# Designing a minibinder against a jacalin-type lectin domain

The target is a jacalin-type lectin domain-containing protein from Petromyces alliaceus.

Target sequence, possibly one domain of the protein: MTAQTSLYFGDMIGGSTGTHHDLWDTNNNKPLTNLDLWYSEVTLQGKNYTILRGISVRWGTGPNDQKSAGHVTTYEAEPRTLRSSYSFATGEYIDWMDVYGANNGRADSLRFKASHFFAAGGSGGDKGVQLKDGKRRVLVGFRVRAGSDIDALGGVFV

Starting binder sequence: VRVSDDEMEALHDEVMSFKIQAHKARGGDGPGKFRRNLNQAFELVAAMATGDAKEQQKYLKKARKKIEILQKLLAEIEKEAAR

A model of the two together, with the target as the first chain:
Amino acid sequence: MTAQTSLYFGDMIGGSTGTHHDLWDTNNNKPLTNLDLWYSEVTLQGKNYTILRGISVRWGTGPNDQKSAGHVTTYEAEPRTLRSSYSFATGEYIDWMDVYGANNGRADSLRFKASHFFAAGGSGGDKGVQLKDGKRRVLVGFRVRAGSDIDALGGVFV
Amino acid sequence: VRVSDDEMEALHDEVMSFKIQAHKARGGDGPGKFRRNLNQAFELVAAMATGDAKEQQKYLKKARKKIEILQKLLAEIEKEAAR
Repeated sequence: MTAQTSLYFGDMIGGSTGTHHDLWDTNNNKPLTNLDLWYSEVTLQGKNYTILRGISVRWGTGPNDQKSAGHVTTYEAEPRTLRSSYSFATGEYIDWMDVYGANNGRADSLRFKASHFFAAGGSGGDKGVQLKDGKRRVLVGFRVRAGSDIDALGGVFV
Repeated sequence: VRVSDDEMEALHDEVMSFKIQAHKARGGDGPGKFRRNLNQAFELVAAMATGDAKEQQKYLKKARKKIEILQKLLAEIEKEAAR
């Protein structure tokens, strides 16, 4: 194992409900090639929030080179659930990544800058900086808590 | 014509500044109308980041309109907080 295969874990941002999912290649720690996030408006206690609902990651082209958690859907099934996607180039660094969430709630959004800007989700929650040491890193996946929504989200990097 | 990464980042920062300023003025995420328009603006920026050039230009125009609405709503929040 080289020093580049050592994992850096971003803080889990969001609540403590849901079930835990390790959304990365836990055997080889391969960098992601693709990321998909689903998000939609929900009404909670009479207030409207846009939150993260589902996540899917890929690190290869085979049927076993992917993992998903939460509410993954299609436009045909749920036209009001939005999807944002990102395709990573080989060796692409993340310059910064922020997850927004509330510790008694959900993961609201993910934002990052790599070769391109990416944003998914809504405006709620407090910022959880994922790369606290200021070093650019390669994204290999996420730690996720999920049920019907994404309860919490944290990046996994090399 | 595509929206550049720099312009998308600037739009993200501008939309985020409304969230920050509302929190500074009153705490929390703001009143319902403000929150709804803020969410819609973030959704437009998100859609822009993965859209083709035609979609990007459409979402850019919509995002700019939401920013105008947010400017007015933030001014109301700040005025009420100053009482």

All structures and effects on binding described here are computer predictions, and none has been measured in a laboratory.

## V45P

Q: How does the starting design respond to V45P, in its second helix?

A: The candidate ranks lower, so the starting design remains the running best. Binder V45 rests against target F117, whereas the proline version has no reliable placement on the target. Proline lacks the backbone NH that a helix uses for hydrogen bonding and probably distorts this one.

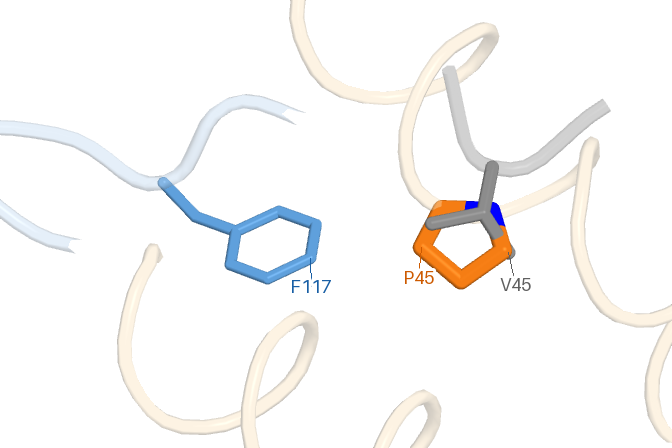
V45P beside target F117, with the old side chain gray, the new one orange and the target blue. Only one of the repeated predictions is pictured each time, with dashes for its possible hydrogen bonds; a bond that most other predictions lack is treated as absent in the text.

## G30L

Q: What does G30L do in the binder's loop?

A: It ranks higher and becomes the running best. Neither glycine nor leucine here touches the target consistently. Elsewhere, binder D29 gains a salt bridge to target K47, while binder E43 loses its hydrogen bond to target T50. The benefit may be indirect, with leucine restricting the loop and helping to position D29.

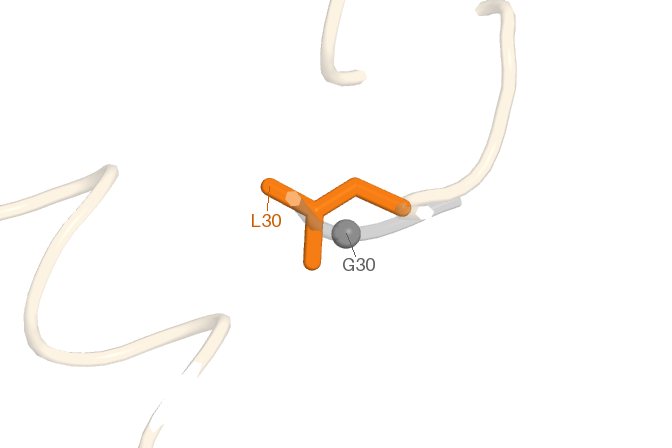
G30L, with no target residue near enough to be drawn.

## H12I

Q: How does H12I, in the first helix, compare with the running best?

A: This candidate is expected to be a weaker binder and is set aside. Binder H12 hydrogen-bonds to target R111 and lies against both R111 and F117. With isoleucine, the binding mode becomes uncertain. The site seems to suit a flat ring that can also make a polar contact, and isoleucine offers neither feature.

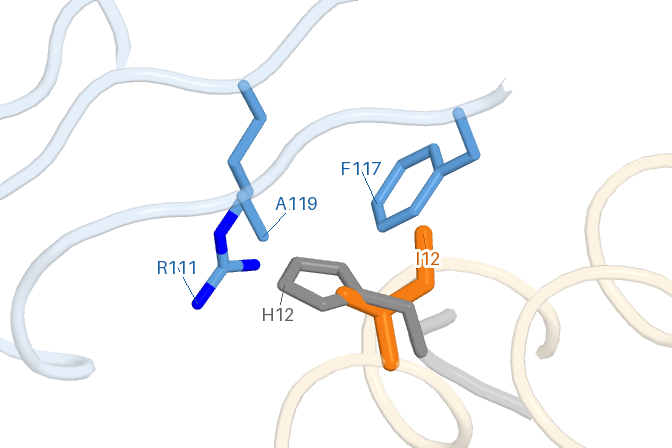
H12I with target R111, F117 and A119.

## K19N

Q: What follows from K19N, farther along the first helix?

A: The design ranks far lower, and lysine stays. Binder K19 hydrogen-bonds to the backbone of the target loop at S123, G124 and G125. The asparagine version yields no dependable complex, plausibly because a short, neutral amide cannot stand in for a long side chain ending in a charged amine.

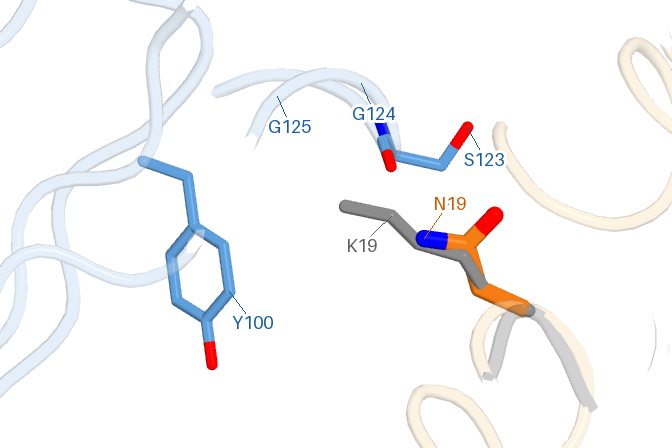
K19N near target Y100, S123, G124 and G125.

## E9L

Q: Where does the first-helix replacement E9L rank?

A: Far lower than the running best. Binder E9 leans on target W96, hydrogen-bonds to it and forms a salt bridge with target K113. Leucine could supply nonpolar contact but neither polar interaction, which may be why this candidate cannot be placed with confidence.

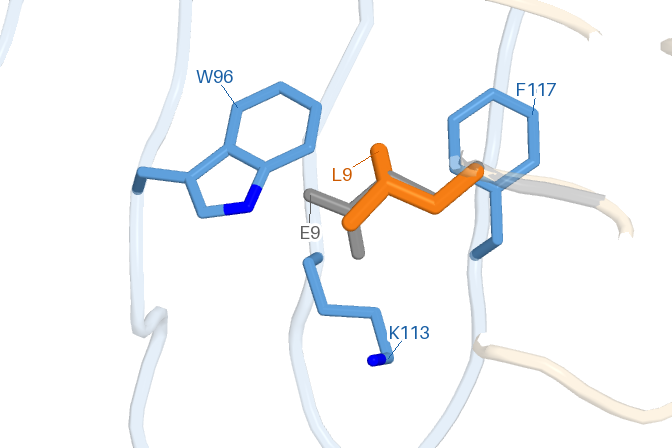
E9L with target W96, K113 and F117.

## E9W

Q: What happens with an aromatic side chain at the same position, E9W?

A: A much weaker binder is expected, so glutamate is kept. No trustworthy arrangement emerges to show tryptophan stacking on target W96. Like leucine, it removes the charge that paired with target K113, and its bulk may be an added burden.

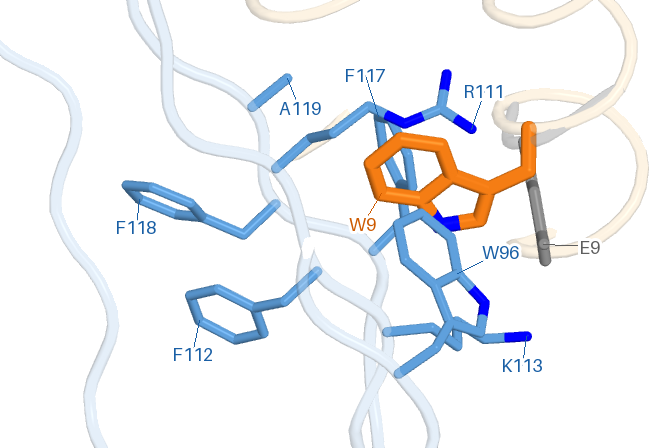
E9W among target residues including W96, R111, K113 and F117.

## N39D

Q: How does N39D, in the second helix, affect the design?

A: It ranks higher and joins G30L in the running best. Binder N39 hydrogen-bonds to target T50 and to the side chain and backbone of target S123, and D39 does the same, so the contacts do not explain the gain. Aspartate keeps nearly the same shape, and its charge may make it a better hydrogen-bond acceptor.

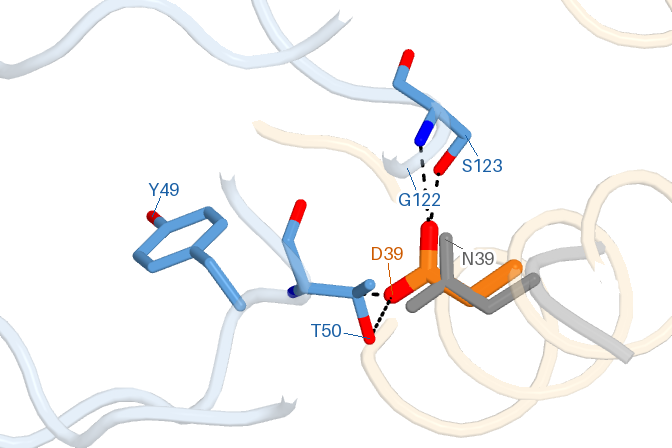
N39D with target Y49, T50, G122 and S123.

## R36E

Q: What comes of reversing a charge in the second helix with R36E?

A: The candidate ranks lower and is dropped. Binder R36 has no lasting contact with the target, and glutamate only grazes target N48. Meanwhile, target T50 loses its hydrogen bond with binder D39 and gains one with binder E43. A new negative charge about one turn from D39 may push that aspartate out of position.

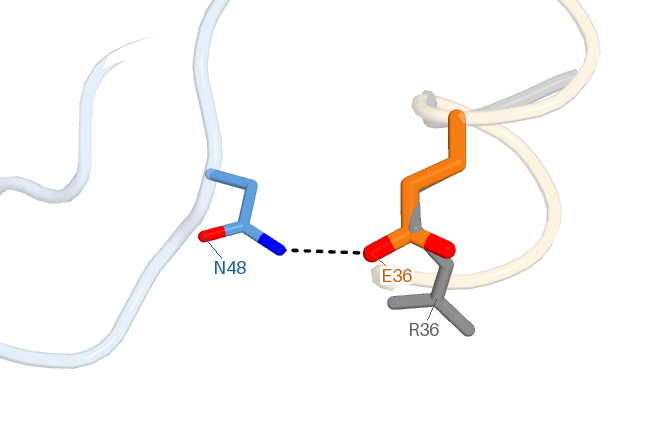
R36E beside target N48.

## K19T

Q: How does the binder fare with threonine in its first helix, K19T?

A: It is expected to bind much more weakly. Binder K19 still reaches the target backbone from S123 to G125 in the running best, but the threonine version finds no convincing fit. A hydroxyl can donate a hydrogen bond, yet this one probably sits too close to the helix to span the gap.

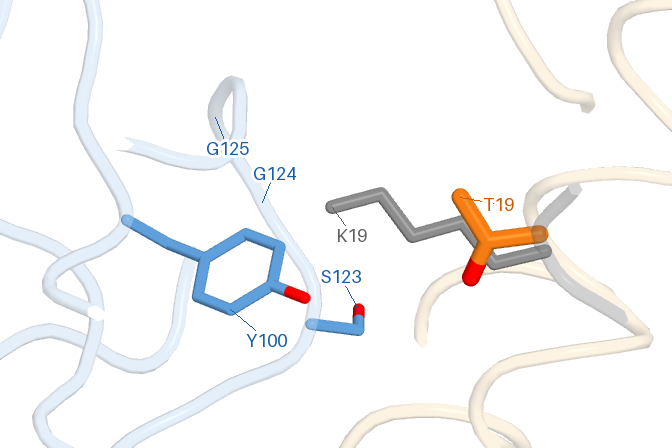
K19T with target Y100 and the loop from S123 to G125.

## D5N

Q: What is the effect of D5N, near the start of the first helix?

A: It ranks far lower, and aspartate is retained. Binder D5 hydrogen-bonds to target H116 and to the backbone of target F117. Asparagine keeps the F117 bond and still lies against H116, but trades the H116 hydrogen bond for one to the backbone of target S115. The lost charge may matter, since this modest rearrangement hardly explains so large a drop.

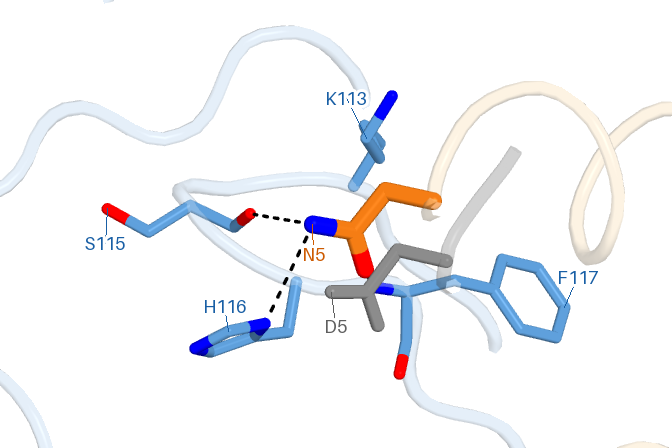
D5N with target K113, S115, H116 and F117.

## E9P

Q: Where does E9P, in the first helix, leave the design?

A: Far lower in rank, with no credible bound structure. Proline cannot reproduce the polar contacts of binder E9 with target W96 and K113. It may also bend the helix, although leucine and tryptophan show that a large loss here needs no proline.

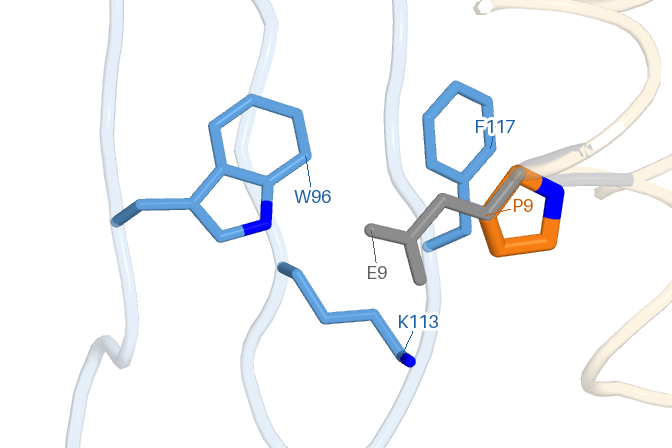
E9P near target W96, K113 and F117.

## A46F

Q: How does a larger side chain in the second helix, A46F, change the ranking?

A: The candidate ranks far lower, and alanine remains. Binder A46 sits against target A119, one methyl side chain meeting another on a target strand. With phenylalanine, the prediction does not settle on a bound position. The helix probably runs too close to the target here to leave room for a ring.

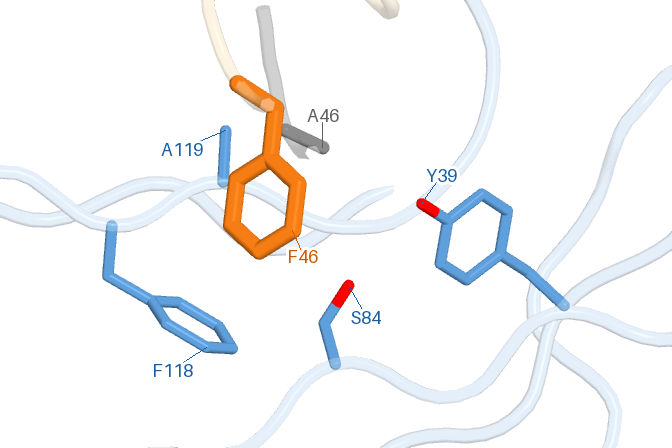
A46F with target Y39, S84, F118 and A119.

## E9D

Q: What if position 9 of the first helix takes the other acidic residue, as in E9D?

A: It is expected to be a much weaker binder, and its placement is unresolved. Aspartate preserves the charge but is one methylene shorter. Taken together, the replacements of binder E9 suggest that this running best needs both reach and charge to engage target W96 and K113.

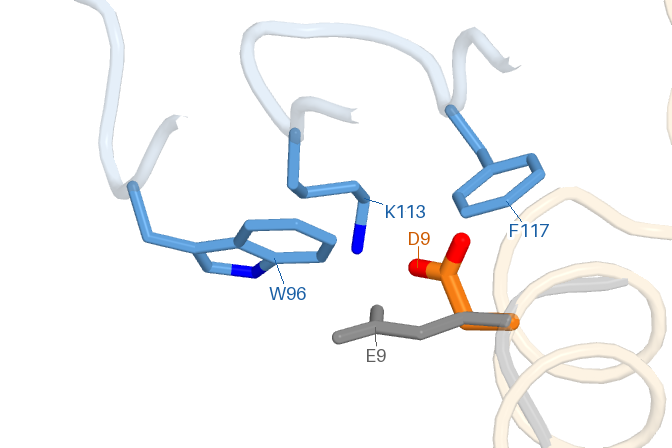
E9D alongside target W96, K113 and F117.

## K19L

Q: How does the nonpolar replacement K19L, in the first helix, compare?

A: It ranks far lower and is not carried forward. The leucine side chain cannot make the hydrogen bonds that tie binder K19 to the backbone of target S123, G124 and G125, and the resulting complex is uncertain. Since asparagine and threonine fare similarly, this loop appears to favor a long side chain that brings a positive amine to its backbone carbonyls.

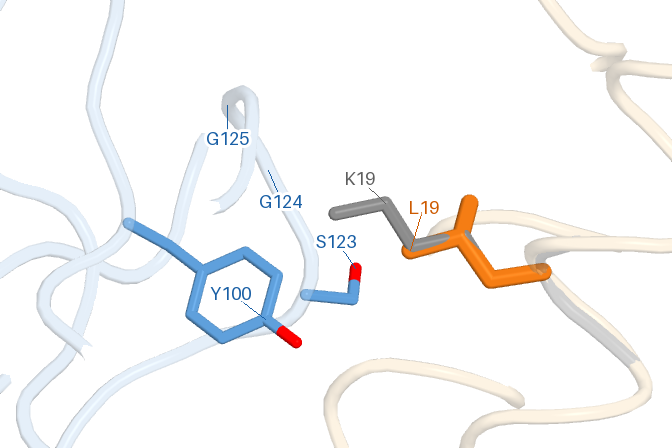
K19L near target Y100, S123, G124 and G125.

## D39E

Q: What results from lengthening a second-helix acid with D39E?

A: A much weaker binder is expected, so the running best keeps aspartate. Binder D39 links target T50 and S123 through hydrogen bonds, while the glutamate version has no well-defined position on the target. The charge is unchanged, which points to length: asparagine and aspartate both fit, and an extra methylene probably carries the carboxylate past its partners.

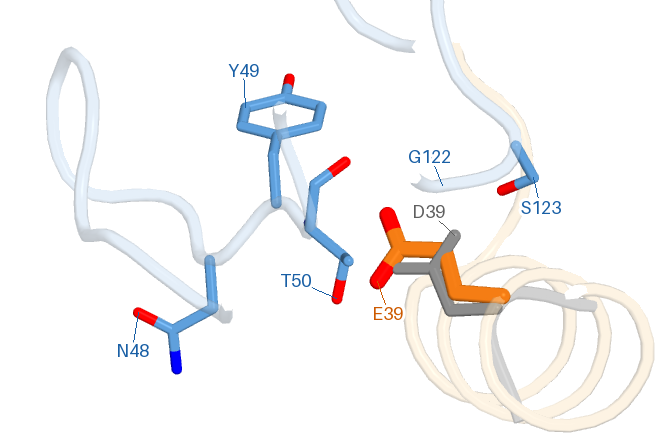
D39E with target N48, Y49, T50, G122 and S123.

## F42L

Q: How does the design respond to F42L, in the second helix?

A: It ranks far higher and becomes the running best, keeping G30L and N39D. Binder F42 lies against target R111 and S123, whereas leucine nestles against target G122 and S123. Target R111 now forms a salt bridge with binder D13, so removing the ring may free the arginine to pair with that acid.

Contacts shift elsewhere along the first helix too. Binder D5 comes to rest on target K113 and F117 but gives up its hydrogen bond to target H116. Binder D6 loses a salt bridge to target K113, and binder E9 its hydrogen bond to target W96. The gain may therefore reflect a reseating of the binder as well as a better local fit.

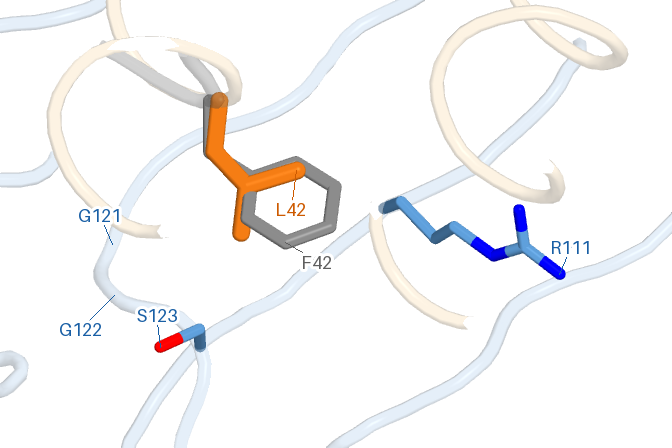
F42L with target R111, G121, G122 and S123.

## A49F

Q: What does A49F do, farther along the second helix?

A: The candidate ranks lower, so alanine is kept. Binder A49 touches target F117, and phenylalanine extends that contact to target F118 and A119. Binder D5 regains its hydrogen bond to target H116, and binder D6 and E9 form salt bridges with target K113. However, D5 no longer packs against target K113 and F117, and binder M8 loses its contact with F117. The ring may crowd the first helix away from F117, at a cost that the added contacts do not repay.

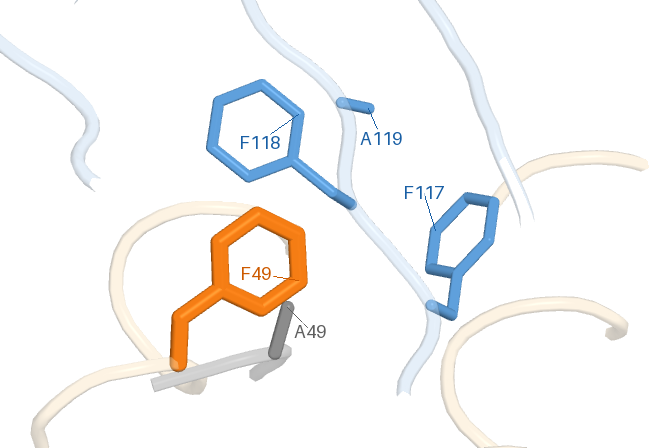
A49F beside target F117, F118 and A119.

## G30L+N39D+F42L

The best design overall carries G30L+N39D+F42L. It ranks far higher than the starting design, and its interface is predicted with confidence.

Final binder sequence: VRVSDDEMEALHDEVMSFKIQAHKARGGDLPGKFRRNLDQALELVAAMATGDAKEQQKYLKKARKKIEILQKLLAEIEKEAAR

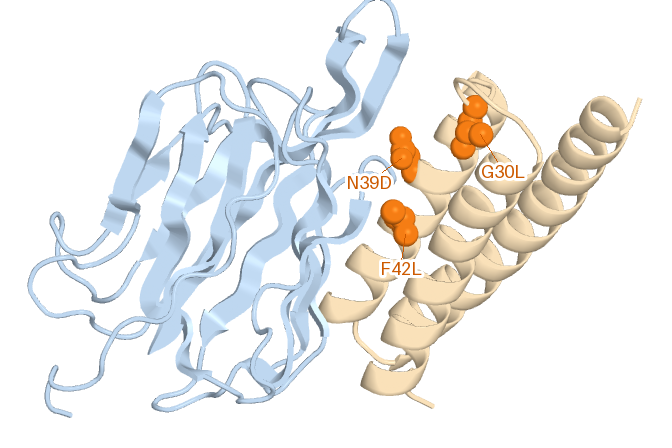
The final complex, with the target pale blue, the binder pale orange and the side chains of G30L+N39D+F42L as orange spheres.

Against this target, the predictions favor two helices that cover F117 and hold the loop around S123. Binder D5, M8, E9, H12, V45 and A49 gather around target F117. In the first helix, the preferred side chains are aspartate at 5, the longer glutamate at 9 beside target W96, a polar ring at 12 against target R111, and lysine at 19 to reach the loop backbone. Binder D13 and D29 add salt bridges to target R111 and K47, though neither is varied directly.

In the second helix, the predictions favor a short acid at 39 between target T50 and S123, leucine over phenylalanine at 42, and small side chains at 46 and 49. Leucine is preferred to glycine at binder loop position 30, apparently for indirect reasons. The changes to avoid are proline within the helices, aromatic bulk at 46 or 49, an acid at 36, loss of charge at 5, 9 or 19, and a change in the length of the acid at 9 or 39.